Substitutions in a nanobody modelled against a bacterial DUF3806 domain-containing protein

The target was a bacterial DUF3806 domain-containing protein, possibly a single domain of it, with the sequence: MKVQETPPDQKRLDLIQAVIVDAASLLDVDLKRDSPQAIMQKVNDAVVDLVFERPSPVSEDENPHLVLGALWGAQMARQFHWYWADVVIDEEFKEVAMISPNQEMIIFPFSFTAACIDKQCICTILLAFNMLLENDRIGEISPGTYENIMLMVHHIVPPYELE

The starting nanobody, numbered sequentially rather than by an antibody scheme, was: QVQLQESGGGLVQAGDSLRLSCTTSGSTFSDYSFGWFRQAPGEEREFGASIWSSGRTFYADSVKGRFTISRDNAKNTVYLQMNSLKAEDTAVYYCAAAKYPGFFSGSGYPYWGQGTQVTVSS

Predicted structure:
Amino acid sequence: MKVQETPPDQKRLDLIQAVIVDAASLLDVDLKRDSPQAIMQKVNDAVVDLVFERPSPVSEDENPHLVLGALWGAQMARQFHWYWADVVIDEEFKEVAMISPNQEMIIFPFSFTAACIDKQCICTILLAFNMLLENDRIGEISPGTYENIMLMVHHIVPPYELE
Amino acid sequence: QVQLQESGGGLVQAGDSLRLSCTTSGSTFSDYSFGWFRQAPGEEREFGASIWSSGRTFYADSVKGRFTISRDNAKNTVYLQMNSLKAEDTAVYYCAAAKYPGFFSGSGYPYWGQGTQVTVSS
């Protein structure tokens, strides 16, 4: 995967920030007092509730992938100092990403969350966050490789509904 | 599948108003979010405005206060009311639709209209 990044423009960052504030209100979390892991538990639970068609604090008509993805990215910034960027993937696909400080790792909070809600993949958002907290499950990644950690986590998670 | 058709473009003078329409056919209109994007000659397509399925709206700073996006679910139609038009607003205007839209970019919008030309003379 070839990744070319630019900083997102300030207008996009301001709108993402506004959505983060809205998401915090909807999930009843305090962006300063609640730990990033506690917030991520609520993000993950909200996605899972949508997947299983349970009541969710973010309704389907409010684009929950944008709301929950923004809050997820905010916790990556707060906990791990990741940053938002616009990227072009393989000279073709434009995306908004969160990237680790040395460009070792990347996630796509909006498109991955959409894929979970659309039942195209298992919601491993909280699992990935917790593995980064432990730092012993990811291994060592060379600077500038832009490793998509959601693909790495996917390979170690058994199928969700085997019971 | 969603099919989109823009209308209402034309030639106007600076300071004029113009209303664009985007009619849809196909799948459920009310489940979709819509965006208006524009592209001037030789430039990349840029975000103008979006409206979520909830009715919540977002605007680029360059059009905020002058443009209003709205939707009429009964008519399967999205509107862009453009007031106080400037020469800089000259572009082809595209309607786009998505169930899972991107954050103020064309990414995440799988369905696009053919575009309608808006020309603002000074």

All structures and effects reported here were computed, so each verdict rests on a prediction rather than an assay.

Round 1 put leucine in place of Phe103 and methionine in place of Phe104, both in the binder's CDR3, and the pair was predicted to be beneficial. Phe103 had rested against target Leu15, Ile16, Val19, Leu66 and Phe110, a hydrophobic patch on the helices, and leucine kept all but Val19. Methionine retained the contact with target Leu15, and both positions still hydrogen-bonded through their backbones to target Arg12. Aliphatic side chains evidently sufficed, but the contacts did not explain the gain, and neither substitution could be credited alone. This design became the current lead.

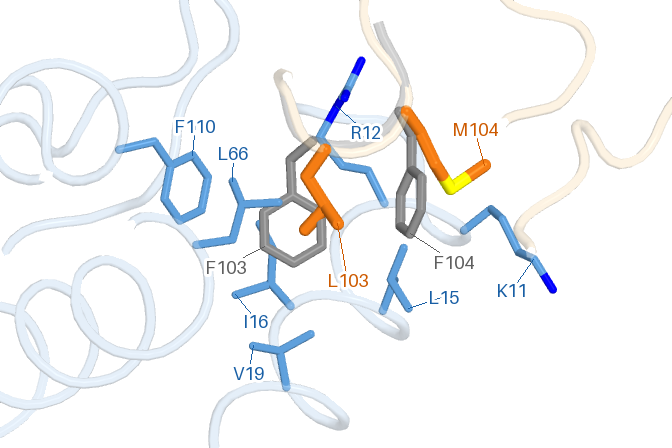
Leucine and methionine in place of Phe103 and Phe104 near target Arg12, Leu15, Ile16, Leu66 and Phe110, with old side chains gray, new ones orange and target residues blue. The close-ups each come from a single predicted structure, whose polar contacts are dashed; the text follows the consensus of the predictions, so the two can differ.

In round 2, alanine in place of Leu103 was predicted to be strongly deleterious. The binder could no longer be placed with confidence. A methyl group probably could not span target Leu15, Ile16, Leu66 and Phe110 as leucine had, and the lead was kept.

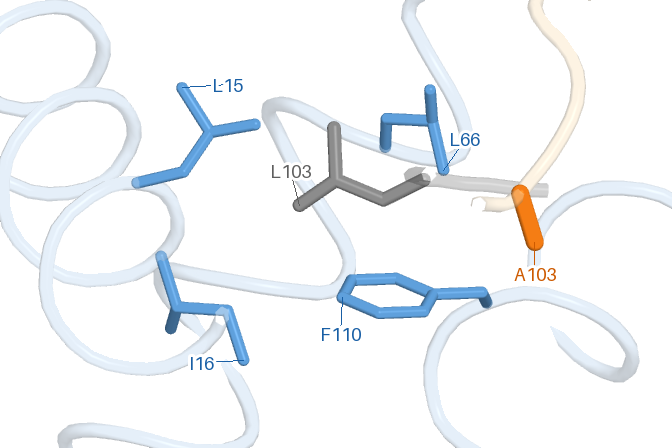
Alanine in place of Leu103, overlaid on the earlier pose near target Leu15, Ile16, Leu66 and Phe110.

Round 3 tested lysine in place of Pro101 in CDR3, and the predicted effect was severely deleterious. Proline had touched target Asn63 and His65, with a backbone hydrogen bond to the latter, whereas the variant had no reliable binding mode. The rigid ring may have held the loop in shape for these contacts, so proline stayed.

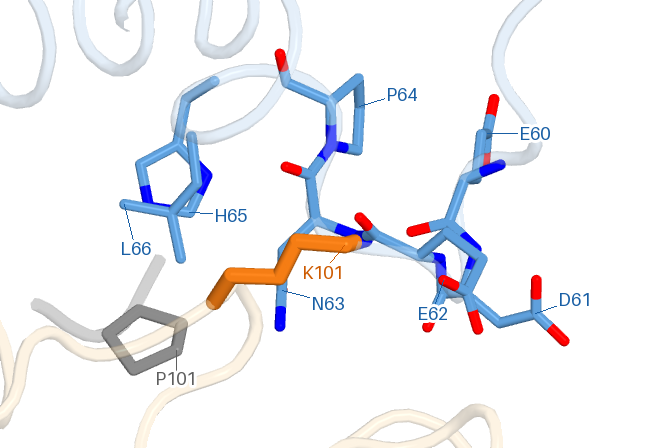
Lysine in place of Pro101, overlaid on the earlier pose near target Asn63 and His65.

Round 4 combined arginine in place of Trp52 in CDR2 with glycine in place of Ser105 in CDR3. Together they were predicted to be highly deleterious and were discarded. Tryptophan had lain against target Glu62, Asn63 and Leu66, while serine only grazed target Arg12. The variant's position was unresolved, and loss of the broad aromatic ring was the likelier cause, although it was not tested separately.

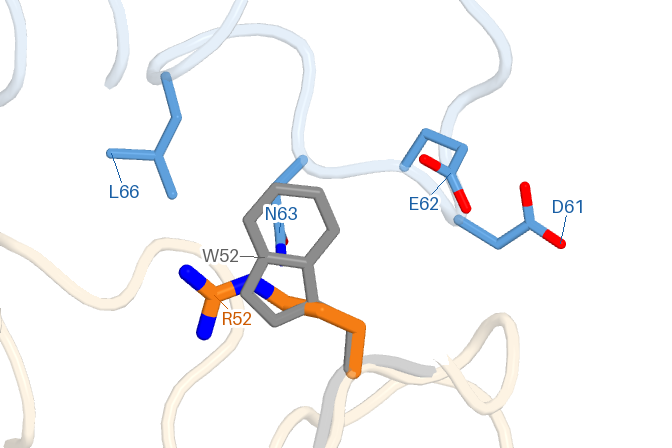
Arginine in place of Trp52, overlaid on the earlier pose near target Glu62, Asn63 and Leu66.

Tryptophan in place of Phe58 in CDR2 and arginine in place of Leu103, tested in round 5, were predicted to be strongly deleterious. Phe58 had contacted target Leu15, and Leu103 the wider hydrophobic patch, but the variant gave no trustworthy complex. Burying a charge among nonpolar residues was a plausible cost, though the tryptophan may have contributed. Neither was retained.

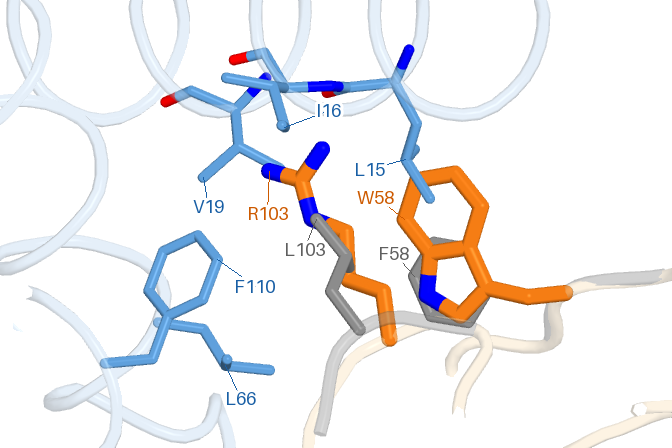
Arginine and tryptophan in place of Leu103 and Phe58, overlaid on the earlier pose near target Leu15, Ile16, Val19, Leu66 and Phe110.

Round 6 placed tyrosine in place of Phe58, a substitution predicted to be beneficial. Phenylalanine had reached only target Leu15, whereas tyrosine also lay along Ala18, Val19 and Asp22 and hydrogen-bonded to Asp22. The added hydroxyl probably anchored the ring on this helix, where a nonpolar surface ends in a carboxylate. Elsewhere, binder Glu46 formed a salt bridge with target Lys11, binder Phe47 met target Leu15, and binder Trp52 reached target Val67. Salt bridges from binder Glu44 to target Lys94 and from binder Asp61 to target Lys11 were lost. Tyr58 joined Leu103 and Met104 in the current lead.

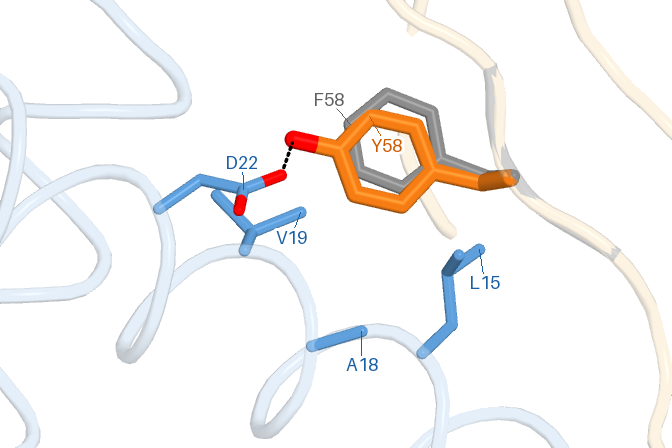
Tyrosine in place of Phe58 near target Leu15, Ala18, Val19 and Asp22, with the old binder overlaid on the new pose.

Round 7 applied alanine in place of Leu103 to this lead, and the prediction was again severely deleterious. With leucine's hydrophobic contacts removed, the complex could not be modelled confidently. Tyr58 apparently did not compensate, and leucine remained.

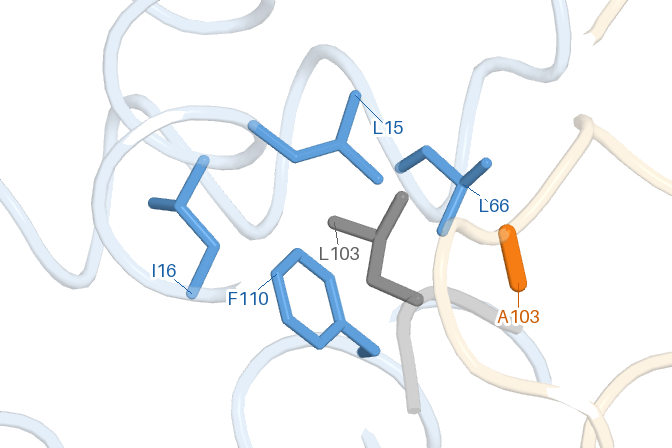
Alanine in place of Leu103, overlaid on the earlier pose beside target Leu15, Ile16, Leu66 and Phe110.

In round 8, arginine in place of Tyr58 and asparagine in place of Leu103 were predicted to be highly deleterious. No dependable pose emerged, and both were dropped. Asparagine is close to leucine in size but polar, which presumably suited the hydrophobic patch poorly. Arginine might have paired with target Asp22, but it removed the ring that had covered target Leu15, Ala18 and Val19. The two effects could not be separated.

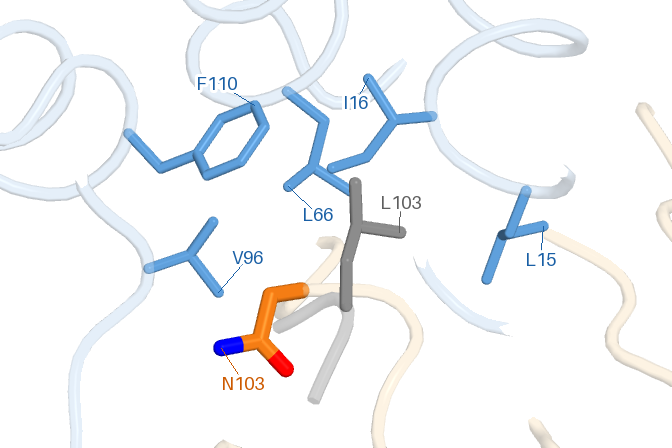
Asparagine in place of Leu103, overlaid on the earlier pose near target Leu15, Ile16, Leu66 and Phe110.

Round 9 introduced glycine in place of Ser54 in CDR2, which was predicted to be deleterious. Serine had fitted against Asp61 and Glu62 in a target loop, with hydrogen bonds to Glu62 and to the Asp61 backbone. Glycine kept only the bond between the two backbones, and binder Tyr58 also lost its packing against target Asp22. The small hydroxyl side chain therefore appeared to help secure this acidic loop, and it was kept.

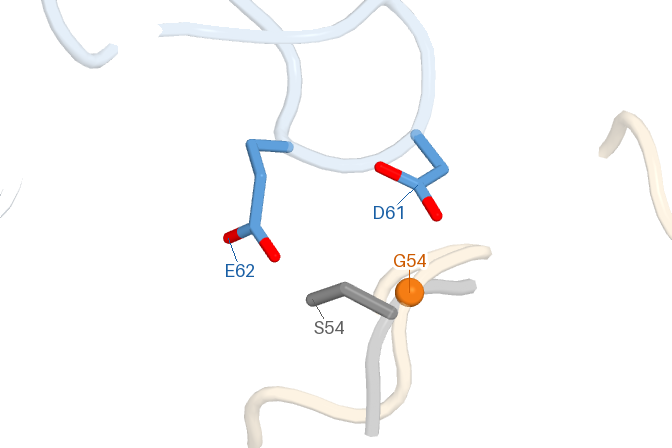
Glycine in place of Ser54 near target Asp61 and Glu62.

Round 10 paired serine in place of Tyr100 in CDR3 with valine in place of Leu103. A strongly deleterious effect was predicted, and the lead stood. Tyr100 had rested on target His65 in the lead, but the variant's placement was too uncertain to assign contacts. Valine, though hydrophobic, may have been too short for the patch, and serine may have been too small to reach His65.

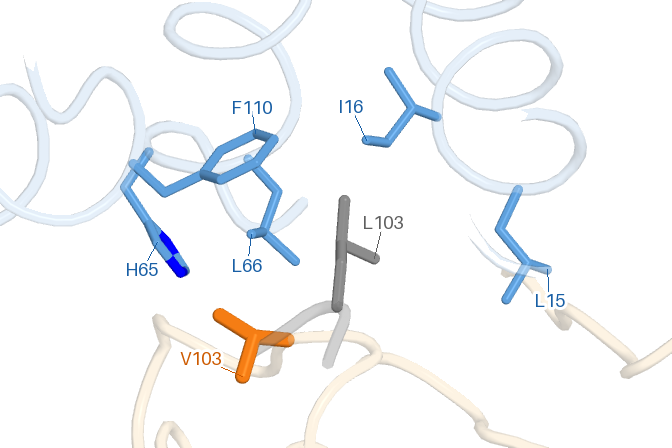
Valine in place of Leu103 near target Leu15, Ile16, Leu66 and Phe110.

For round 11, serine in place of Ala98 in CDR3 accompanied alanine in place of Leu103, and the combination was predicted to be severely deleterious. Ala98 had made no consistent contact with the target. The pose became unreliable, as it had with Ala103 alone, so the effect of the serine could not be judged. Both were set aside.

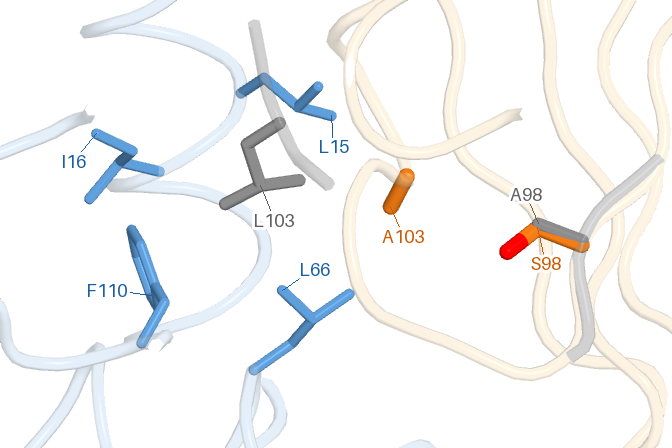
Alanine and serine in place of Leu103 and Ala98, overlaid on the earlier pose near target Leu15, Ile16, Leu66 and Phe110.

Leucine in place of Pro101, in round 12, was predicted to be highly deleterious. Proline had contacted target Asn63 and hydrogen-bonded through its backbone to target His65, and without it no convincing complex formed. A charged and a nonpolar replacement had now fared alike, suggesting that proline's compact shape or backbone constraint mattered. It remained in the lead.

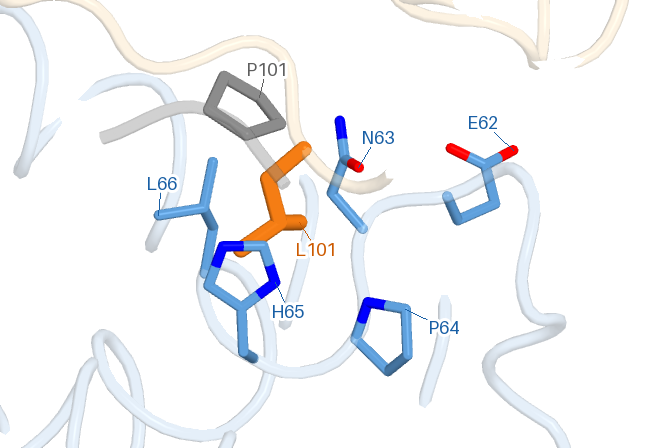
Leucine in place of Pro101, overlaid on the earlier pose near target Asn63 and His65.

Round 13 examined arginine in place of Ser54, and the predicted result was strongly deleterious. The binder's position became uncertain, even though a positive charge might seem suited to target Asp61 and Glu62. The close approach of the two backbones probably left little room for a long side chain, which would also lack serine's short-reach hydroxyl. Serine was retained.

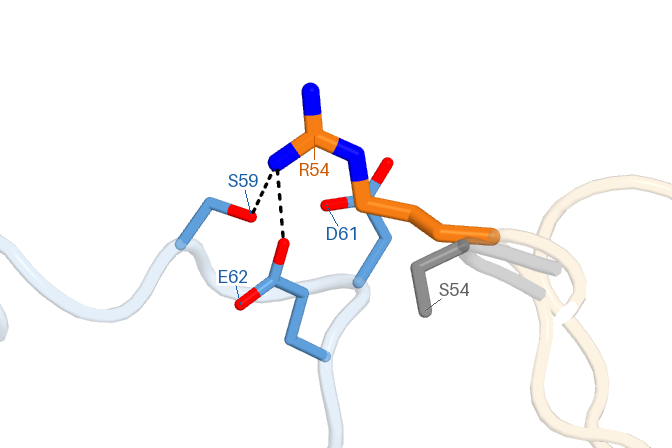
Arginine in place of Ser54 near target Asp61 and Glu62.

In round 14, aspartate in place of Ser53 in CDR2 and glutamate in place of Tyr58 were predicted to be severely deleterious, and the pose shifted. Aspartate still touched target Asp61 but lost serine's hydrogen bond to its backbone. Glutamate contacted only target Leu15, giving up Ala18, Val19 and Asp22. The contacts that binder Glu46, Phe47 and Trp52 had gained in round 6 also disappeared. Each substitution put a negative charge near a target aspartate, so either or both may have been repelled. Neither was carried forward.

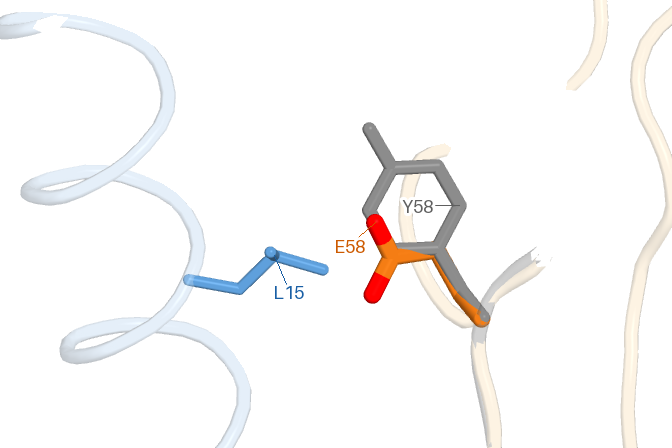
Glutamate in place of Tyr58 near target Leu15, with the old binder overlaid on the new pose.

Round 15 tested arginine in place of Tyr100, and this substitution was predicted to be beneficial. Tyrosine had contacted only target His65 in the lead. Arginine kept that contact, lay against target Asp118, and formed salt bridges with both Asp118 and target Glu60. Its length and positive charge probably let it link the acidic loop to the helix bearing Asp118. The variant became the current lead.

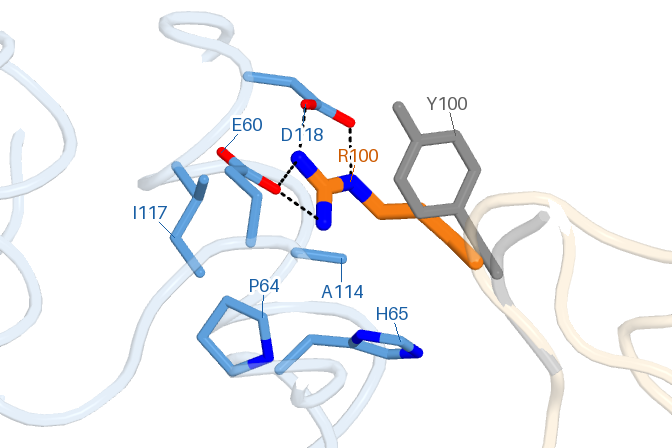
Arginine in place of Tyr100 near target Glu60, His65 and Asp118.

Round 16 combined tryptophan in place of Tyr58 with glycine in place of Ser105, and the pair was predicted to be deleterious. Tryptophan kept target Leu15 and Val19 but lost Ala18 and Asp22, including the hydrogen bond, while position 105 still only brushed target Arg12. Binder Arg100 gained a contact with target Ala114, and binder Ser107 a hydrogen bond to the backbone of target Lys94, but the Glu46 salt bridge and Phe47 contact were lost. Removal of the tyrosine hydroxyl was the likelier cause, though it was not isolated. The lead was unchanged.

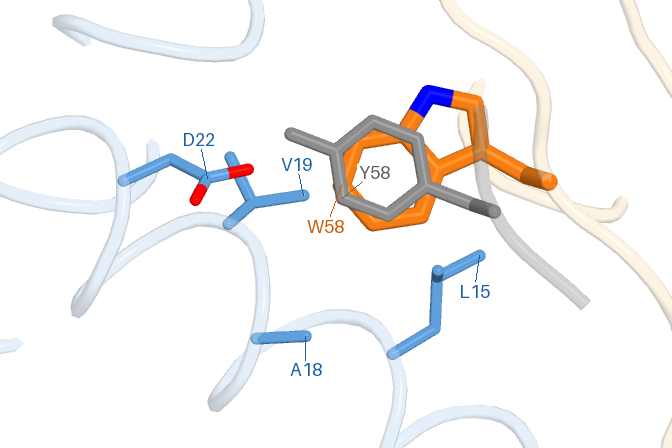
Tryptophan in place of Tyr58 near target Leu15, Ala18, Val19 and Asp22.

The best design overall came from round 15 and carried Tyr58, Arg100, Leu103 and Met104. It was predicted to be far better than the start, with a confidently modelled interface. Its sequence was: QVQLQESGGGLVQAGDSLRLSCTTSGSTFSDYSFGWFRQAPGEEREFGASIWSSGRTYYADSVKGRFTISRDNAKNTVYLQMNSLKAEDTAVYYCAAAKRPGLMSGSGYPYWGQGTQVTVSS

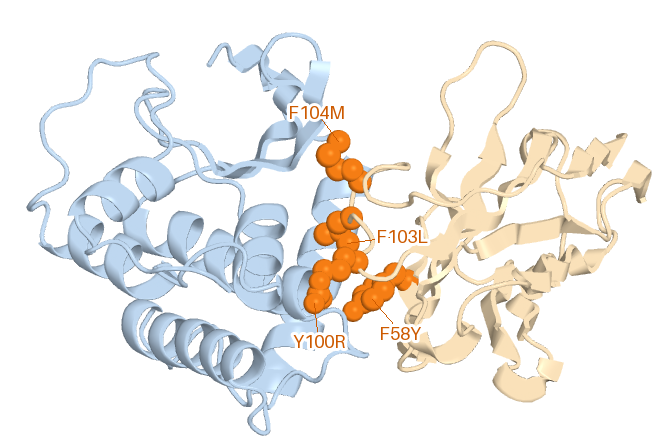
The whole final complex, with the target pale blue, the binder pale orange and the side chains that differ from the start as orange spheres.

The predictions favored a sizeable nonpolar residue at binder position 103, where leucine covered target Leu15, Ile16, Val19, Leu66 and Phe110 in the final model. Neighboring Met104 rested on target Glu95 and Val96, although its own contribution was not established. Position 58 favored tyrosine, with a ring for the helix surface and a hydroxyl for target Asp22, and position 100 favored arginine between target Glu60 and Asp118. Pro101 and Ser54 were best left in place along the target's Asp61 to His65 stretch. So, less certainly, were Trp52 and Ser53, which were only changed alongside other residues. Binder Arg56, never varied, formed salt bridges with target Asp22 and Glu62.

The predictions disfavored alanine at position 103, lysine or leucine at 101, and glycine or arginine at 54. Paired substitutions also argued against shorter or polar residues at 103 and against acidic residues facing target Asp22 and Asp61. Positive charge was therefore favored only selectively on this acidic surface, apparently where a long side chain had room to reach a carboxylate without displacing hydrophobic packing or close hydrogen bonds.